# A helical minibinder against Spherulation-specific family 4, change by change

We begin with an 88-residue helical minibinder, lying across an acidic patch and a hydrophobic helix of its target, the Spherulation-specific family 4 protein from Tracheophyta. All the structures and outcomes we will see are computer predictions, and none is a laboratory measurement.

Here is the target: MAFSIDSHAHSTSISTFLILALFAAATQLVYHHRLGAEAASMQVMVPAYFNPTGNAAAWAALNSAASSLPNRVVAIANPSNGPSTSQQSDYVAAISSLHSASGRVVGYVYSGYGNRALASVKADIDSWYAFYSIDGIFIDEVANTDGEQSYYQQLYQYIKSKNSSSLVVNNPGTSTLSSYLFYNGTRVADVICVFESSGAAALQWTTQSWTSSYDPSNFLALAYNTSDVDVEDFDYGDVIDHAYQQRAGWVYVTSDTLPNPWDTVPSYFSNEIEYIAEDNYLP

And here is the starting design: KERARERLQRILRRLKRRAKRQKMSAEEIIIYHLAIAELAKDAGFTVEEQVEMFKNILYDVLGDKLSDEEFDEHIEIMRILTEMAFAQ

Modelled complex:
């Protein structure tokens, strides 16, 4: 559109085309970001690989998180790479406390990338439901190559047969095939962990295109080695923003490191929970 | 009101870090900064306050790469855009 001569005497370096282009670009960014606003609020899934007796403060932090995010916090309990051989009273008490705070607990089992005998995995599942009042199962060491879909679908059906409301979480820890979510028209998992690495790696991660056809609540991202003290370039909030952008409906970020990055909670855990509760991520 | 301003300040700190990490251009910084203008308005920021926050980010990210004239130009662009956004 035509300009007044007065507006151009001093400002010939400021283009009306540039102004409108920048305004349009920002409008598009906001519009794209707002399309995600109809998705369910992000949820938190914490590998709680720390026993309640020795880690009362960490389990108290889980209770506080669950109270802040009712029905949106799930802890993964792992006494001994599985349910162990008998009920442990400290886990009974910890699970009861987290339930009272409106949290959920799923039990850890491992599948050896489909190589562990199905009956052995089912026996661990049986022990979880026999020993504890749990809300589902987290299956670790999940295959992501073609050929094991039926194995995981059978485990899905078995877990649901124990309690139809059970949450089934499968962890390949990386990109996978859409057939590990739905195979031959029926579900294989409720949640798939599609990212499990450092926060630095999370900022470089791009989710697979097939995930756009499914609800973000089907996808989990876990990030470790992310500290707000040691990393001036980014913090846990940047990682959460990115996980949201990659359509992970479940997230957890920790400062803990290999070889077991899940045996503590980060000092910033309450701040991370507050950020998720605010539900206002940078586009 | 106070919560909204605190929330915005956290978002702006993260934008600054992202801009440094990604070595954003002045135009990219403008686009992201403008994308949160409605939040800034709702939090009670004035146009001048929003422009001042932009100046801090622009200087920290591109202070060694832009001339004084280029800085002034981008600041004026941001002011115009912020006035447009706040008028909506």
């Amino acid at each position: 559109m035509a300009f007044s001569i007065d507006s151009h005497a001093h400002s010939t370096s400021i283009s009306t085309f540039l102004i409108l282009a920048l305004f349009a670009a920002a409008t598009q960014l906001v519009y794209h970001h707002r399309l995600g606003a109809e998705a369910a609020s992000m949820q938190v899934m914490v590998p709680a690989y720390f026993n309640p007796t020795g880690n009362a403060a960490a389990w108290a932090a889980l209770n506080s998180a669950a109270s802040s995010l009712p029905n949106r916090v799930v802890a993964i309990a792992n006494p001994s790479n599985g349910p162990s051989t008998s009920q442990q009273s400290d886990y009974v008490a910890a699970i009861s406390s987290l339930h009272s705070a409106s949290g959920r607990v799923v039990g850890y089992v491992y599948s050896g990338y489909g190589n562990r005998a199905l009956a052995s995995v089912k026996a661990d599942i049986d022990s979880w439901y026999a020993f504890y009042s749990i809300d589902g199962i987290f299956i670790d060491e999940v295959a992501n190559t073609d050929g094991e879909q039926s194995y995981y679908q059978q485990l899905y059906q078995y877990i649901k047969s124990k309690n139809s409301s059970s949450l089934v979480v499968n962890n390949p820890g990386t990109s996978t095939l859409s057939s590990y979510l739905f195979y031959n028209g029926t579900r294989v998992a409720d949640v798939i962990c599609v990212f499990e690495s450092s926060g630095a790696a999370a900022l470089q991660w791009t989710t697979q295109s097939w995930t756009s056809s499914y609800d973000p609540s089907n996808f989990l991202a876990l990030a470790y080695n992310t500290s707000d003290v040691d990393v001036e370039d980014f913090d846990y909030g940047d990682v959460i923003d990115h996980a949201y952008q990659q359509r992970a409906g479940w997230v957890y970020v920790t400062s803990d490191t290999l070889p077991n990055p899940w045996d503590t909670v980060p000092s910033y855990f309450s701040n991370e929970i507050e950020y998720i509760a605010e539900d206002n991520y940078l586009p | 009101k106070e919560r909204a301003r605190e929330r915005l300040q956290r978002i702006l700190r993260r934008l600054k870090r992202r801009a440094k990490r990604q070595k954003m251009s002045a135009e990219e910084i403008i686009i992201y900064h403008l994308a949160i203008a409605e939040l800034a308005k709702d939090a009670g920021f004035t146009v001048e306050e929003q422009v001042e926050m932009f100046k801090n980010i622009l200087y920290d990210v591109l202070g060694d790469k832009l001339s004084d004239e280029e800085f002034d130009e981008h600041i004026e662009i941001m002011r115009i855009l912020t006035e447009m956004a706040f008028a909506q």

The binder's first helix offers a row of arginines: Arg10, Arg14, Arg17 and Arg21 form salt bridges across the target's Asp235, Asp238 and Glu278. Its second and fourth helices hold the target's hydrophobic stretch from Ile19 to Leu29, using residues such as Ile31, Leu34 and Leu81. Each variant is built on the running best and compared with it.

## R14W+R21N

We first replace two helix 1 arginines with tryptophan and asparagine, and predicted binding is reduced. Arg14 pairs with the target's Asp235, while Arg21 pairs with its Asp238 and hydrogen-bonds to its Asp233 backbone. The variant cannot be placed reliably on the target. Losing positive charge beside those aspartates is a likely cause, though we cannot divide the blame between the changes. We keep the starting design.

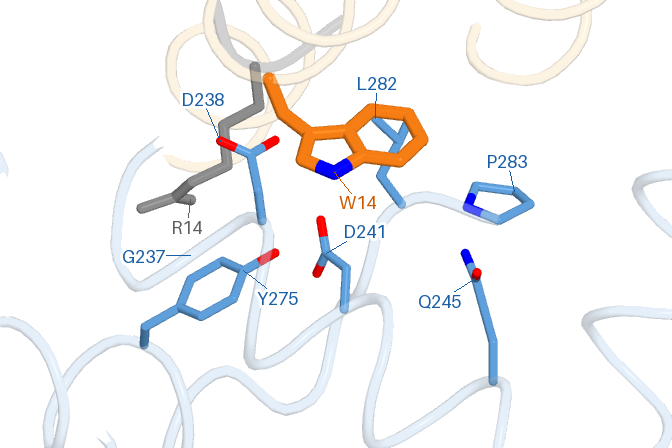
R14W is overlaid on the earlier pose near the target's Gly237, Asp238 and Tyr275, with the old side chain gray, the new one orange and target residues blue. Only one of the repeated predictions is pictured each time, with dashes for its possible hydrogen bonds; the description keeps to bonds found in a majority of the models.

## E76Q

In helix 4, Glu76 becomes glutamine, leaving predicted binding essentially unchanged. Both side chains rest against the target's Ile14, a contact that presumably has no need of a charge. The change is not carried forward.

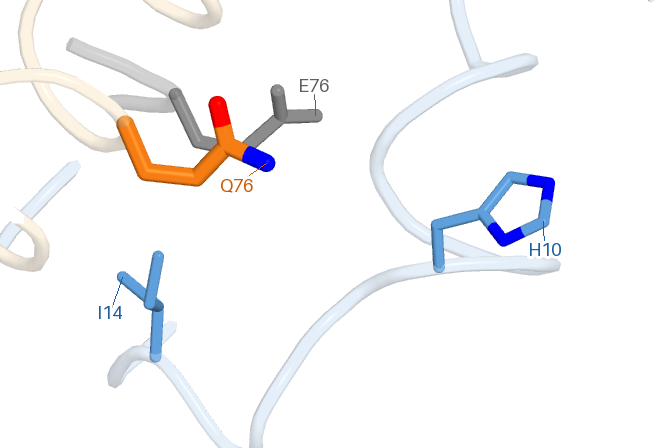
E76Q is shown with the target's His10 and Ile14.

## I31E

Glutamate in place of Ile31, in helix 2, is predicted to weaken binding greatly. The isoleucine nestles among the target's Leu22, Ala25 and Ala26, and with glutamate no dependable arrangement emerges. Burying a carboxylate on this nonpolar surface would strip away its water without offering a partner, which probably explains the loss. Ile31 stays.

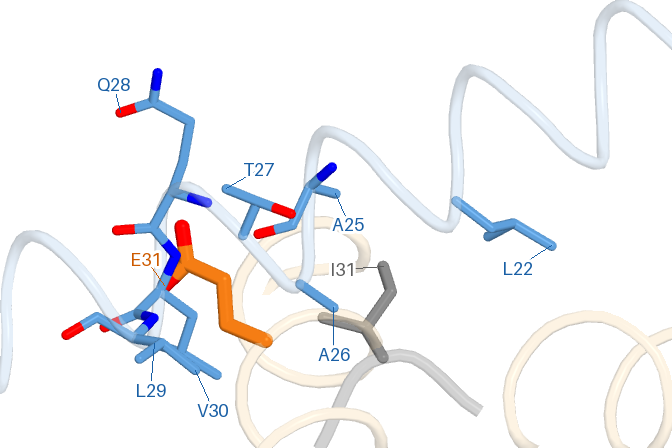
I31E is overlaid on the earlier pose beside the target's Leu22, Ala25 and Ala26.

## R17Q

Back in helix 1, Arg17 becomes glutamine, and predicted binding is about the same. Salt bridges to the target's Asp235 and Asp238 give way to a contact with its Val229. Meanwhile the binder's Arg18 gains a salt bridge to the target's Asp241, which may compensate. We continue with the starting design.

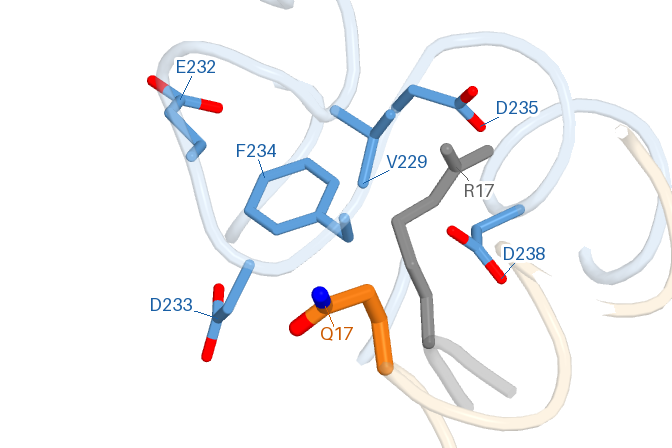
R17Q appears with the target's Val229, Asp235 and Asp238.

## I30F

Exchanging Ile30 in helix 2 for phenylalanine is predicted to weaken binding. Ile30 lies against the target's Leu22, but the variant's placement is too uncertain to tell us what the ring touches. Both residues are hydrophobic, so shape may be what matters. We set this change aside.

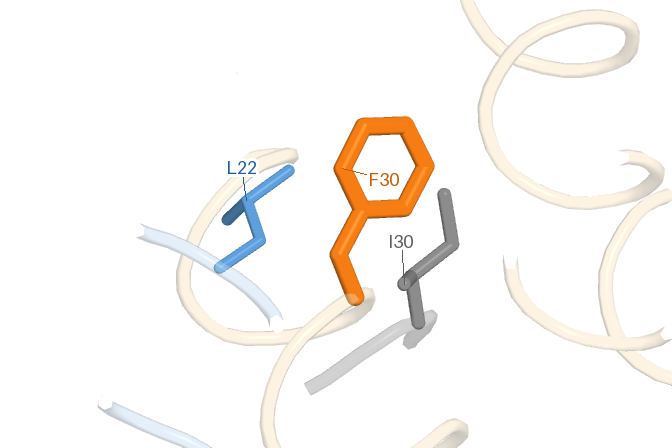
I30F is shown beside the target's Leu22.

## R21P+L81G

With proline at position 21 in helix 1 and glycine at 81 in helix 4, predicted binding is sharply reduced. We give up the arginine that reaches the target's Asp238 and the leucine that fits against its Ile19, Leu22 and Phe23, and no trustworthy complex results. Proline interrupts a helix's backbone hydrogen bonds, while glycine loosens a helix and has no side chain to bury. Either could be responsible, and neither is kept.

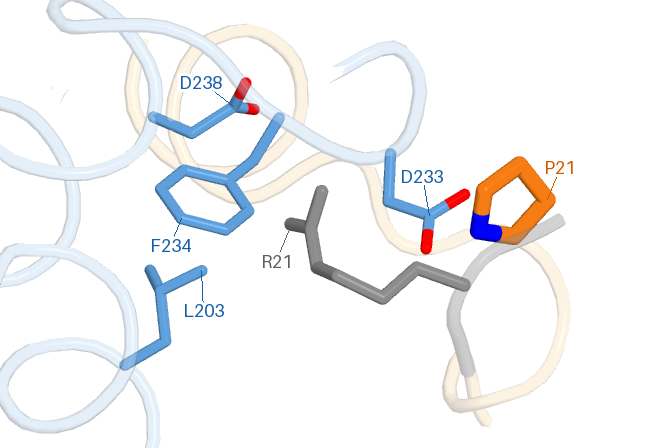
R21P is overlaid on the earlier pose near the target's Leu203, Asp233 and Asp238.

## Q22E

Turning Gln22 of helix 1 into glutamate makes no appreciable difference to predicted binding. Neither residue keeps a lasting contact with the target, so the added charge probably sits too far away to matter. The starting design remains the running best.

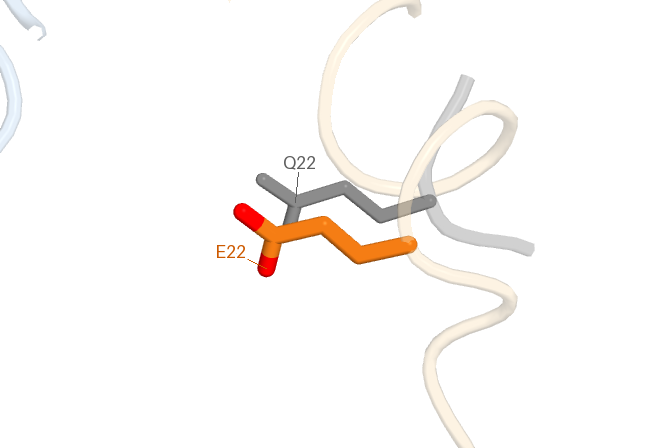
Q22E is shown with no target residue close enough to draw.

## I36Y

Now Ile36 in helix 2 becomes tyrosine, and predicted binding is improved. The isoleucine only grazes the target's Leu282. Tyrosine settles against Leu282 and Pro283 in the target's terminal loop and hydrogen-bonds to the backbone of its Tyr281. A longer side chain, combining a broad ring with a polar tip, seems to suit this loop. This variant becomes the running best.

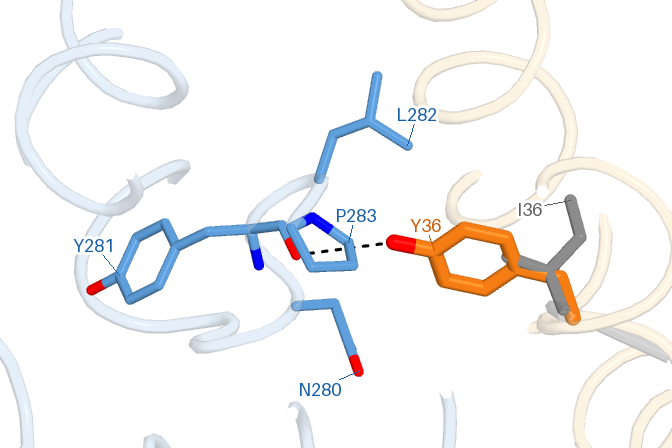
I36Y appears with the target's Tyr281, Leu282 and Pro283.

## L34R+E76K

Arginine at position 34 in helix 2, together with lysine at 76 in helix 4, is predicted to weaken binding severely. In the running best, Leu34 covers the target's Phe23 and Ala26, while Glu76 touches its Ile14 and hydrogen-bonds to its His8. The variant has no reliable placement. A charge on the hydrophobic face is the natural suspect, but the harmless glutamine we saw at 76 does not clear lysine. Both changes are dropped.

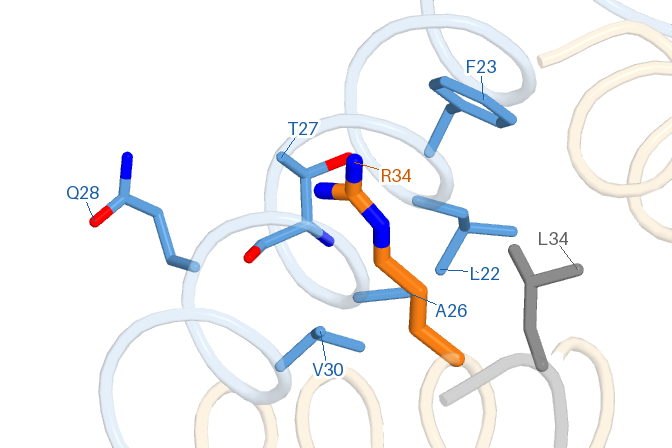
L34R is overlaid on the earlier pose by the target's Phe23, Ala26 and Val30.

## R3K+R13K

Predicted binding is improved when Arg3 and Arg13 in helix 1 both become lysine. Neither arginine engages the target steadily, whereas Lys13 forms a salt bridge with the target's Asp230 and Lys3 brushes its Glu274. The charge is the same, so the gain may come from how it is positioned. We cannot credit either change alone, and both enter the running best.

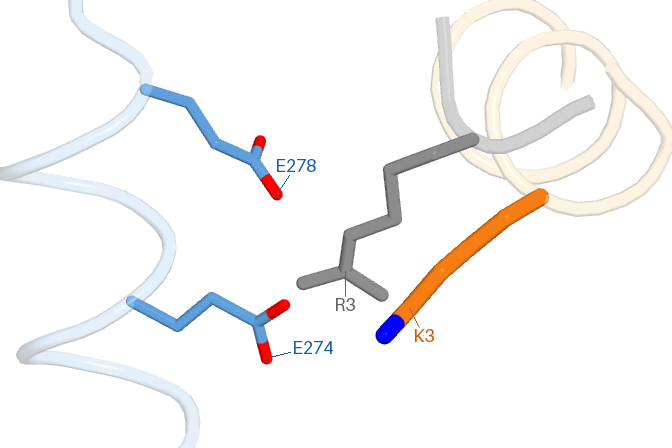
R3K is shown with the target's Glu274 and Glu278.

## R14Q

Glutamine replaces Arg14 in helix 1, and predicted binding is greatly reduced. The arginine pairs with the target's Asp235 and lies along its Gly237 and Asp238. Glutamine instead hydrogen-bonds to the target's Asp241 and Tyr275. Elsewhere, the binder's Tyr36 loses a hydrogen bond to the target's Asn280 backbone, and its Glu38 gains a salt bridge to the target's Arg34. The new contacts apparently cannot make up for a positive charge here, so Arg14 stays.

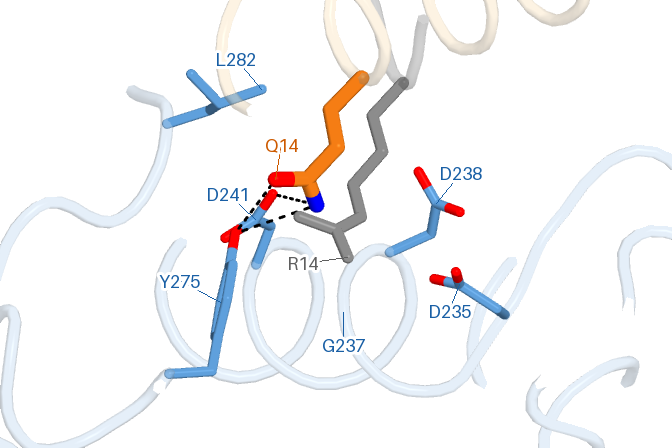
R14Q appears among the target's Asp235, Asp241 and Tyr275.

## E38M+F86M

Methionines at position 38 in helix 2 and 86 in helix 4 are predicted to strengthen binding. Glu38, although paired with the target's Arg34 at the start, has no stable partner in the running best. Met38 lies against the target's Phe23, Ala26 and Val30. The binder's Ala35 also gains contact with the target's Leu29, and its Leu39 with Val30 and Leu282, though Tyr36 loses its hydrogen bond to the target's Asn280 backbone.

Position 86 makes no lasting contact before or after. A wider hydrophobic patch around Met38 is therefore the plausible explanation, but no variant isolates it. We carry both changes forward.

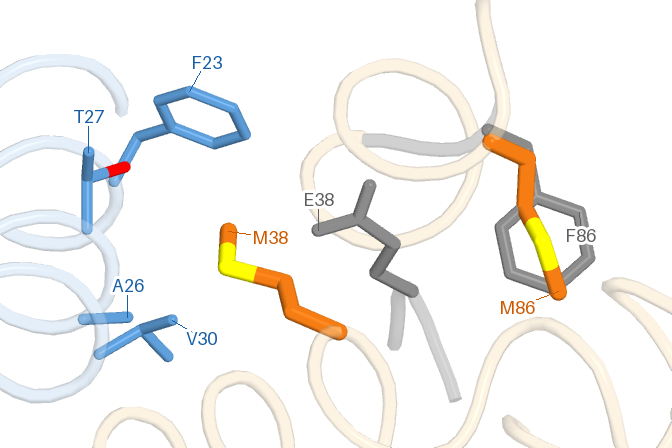
E38M+F86M is shown with the target's Phe23, Ala26 and Val30.

## L34W+L81W

When Leu34 in helix 2 and Leu81 in helix 4 both become tryptophan, predicted binding falls steeply. Trp34 still meets the target's Phe23 and Ala26, but Trp81 keeps only Phe23, losing Ile19 and Leu22. Helix 1 contacts shift too, with Arg7 losing its salt bridge to the target's Glu278. The bulky rings may disturb how the whole binder sits. We keep both leucines.

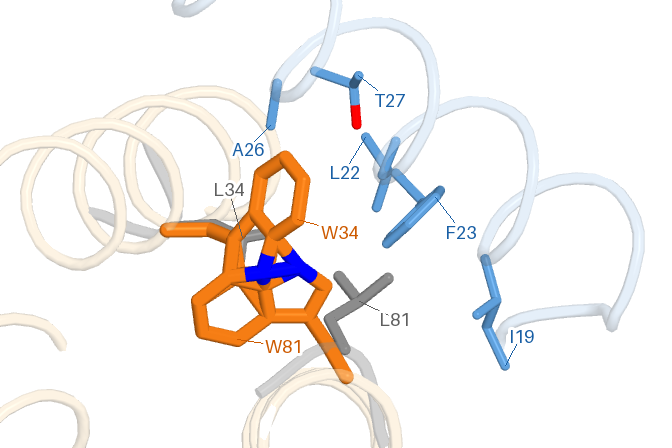
L34W+L81W appears with the target's Ile19, Leu22, Phe23 and Ala26.

## I30V

Shortening Ile30 in helix 2 to valine is predicted to weaken binding greatly. In this background, either residue only skims the target's Leu22, so the local contacts do not explain the result. Farther away, among other shifts, the target's Glu278 trades its salt bridge from the binder's Arg7 to Arg10, and the binder's Tyr32 loses the target's Leu282. Since phenylalanine also fares worse here, isoleucine's particular shape may help position the helices. The change is not kept.

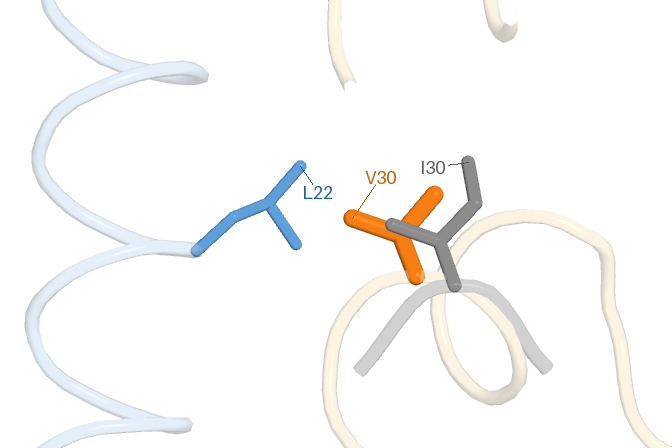
I30V is shown beside the target's Leu22.

## R3K+R13K+I36Y+E38M+F86M

These changes make up our overall best design, whose predicted binding is greatly improved over the start and whose interface is modelled with confidence.

Here is its sequence: KEKARERLQRILKRLKRRAKRQKMSAEEIIIYHLAYAMLAKDAGFTVEEQVEMFKNILYDVLGDKLSDEEFDEHIEIMRILTEMAMAQ

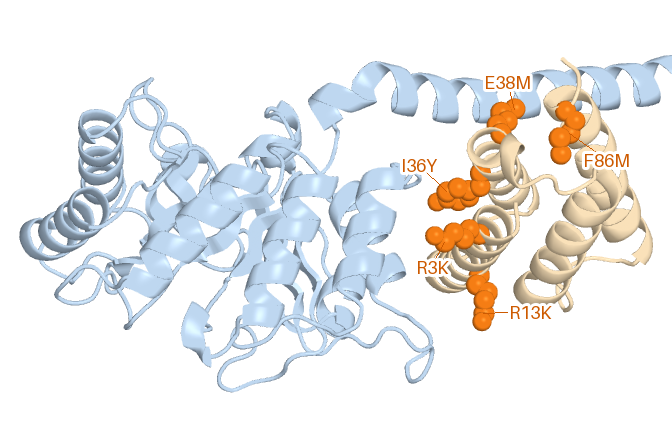
The whole final complex shows the target in pale blue and the binder in pale orange, with side chains that differ from the start as orange spheres.

So what does this target want? At its acidic patch, the predictions favor positive side chains along the binder's first helix. Arg14, facing the target's Asp235, has the clearest support. Arg7, Lys13 and Arg17 add salt bridges, although position 17 tolerates glutamine in the starting design.

Against the target's hydrophobic helix, the predictions favor medium-sized nonpolar residues: the binder's Ile31, Leu34, Met38 and Leu81, supported by Ile77, Ile80 and Met84. They also favor tyrosine at binder position 36, reaching the target's Leu282, and isoleucine at position 30.

They argue against removing the charge at position 14, adding charge to the hydrophobic face, or resizing Ile30. With less certainty, because those changes come in pairs, they also disfavor tryptophans at 34 and 81, and proline or glycine within the contacting helices.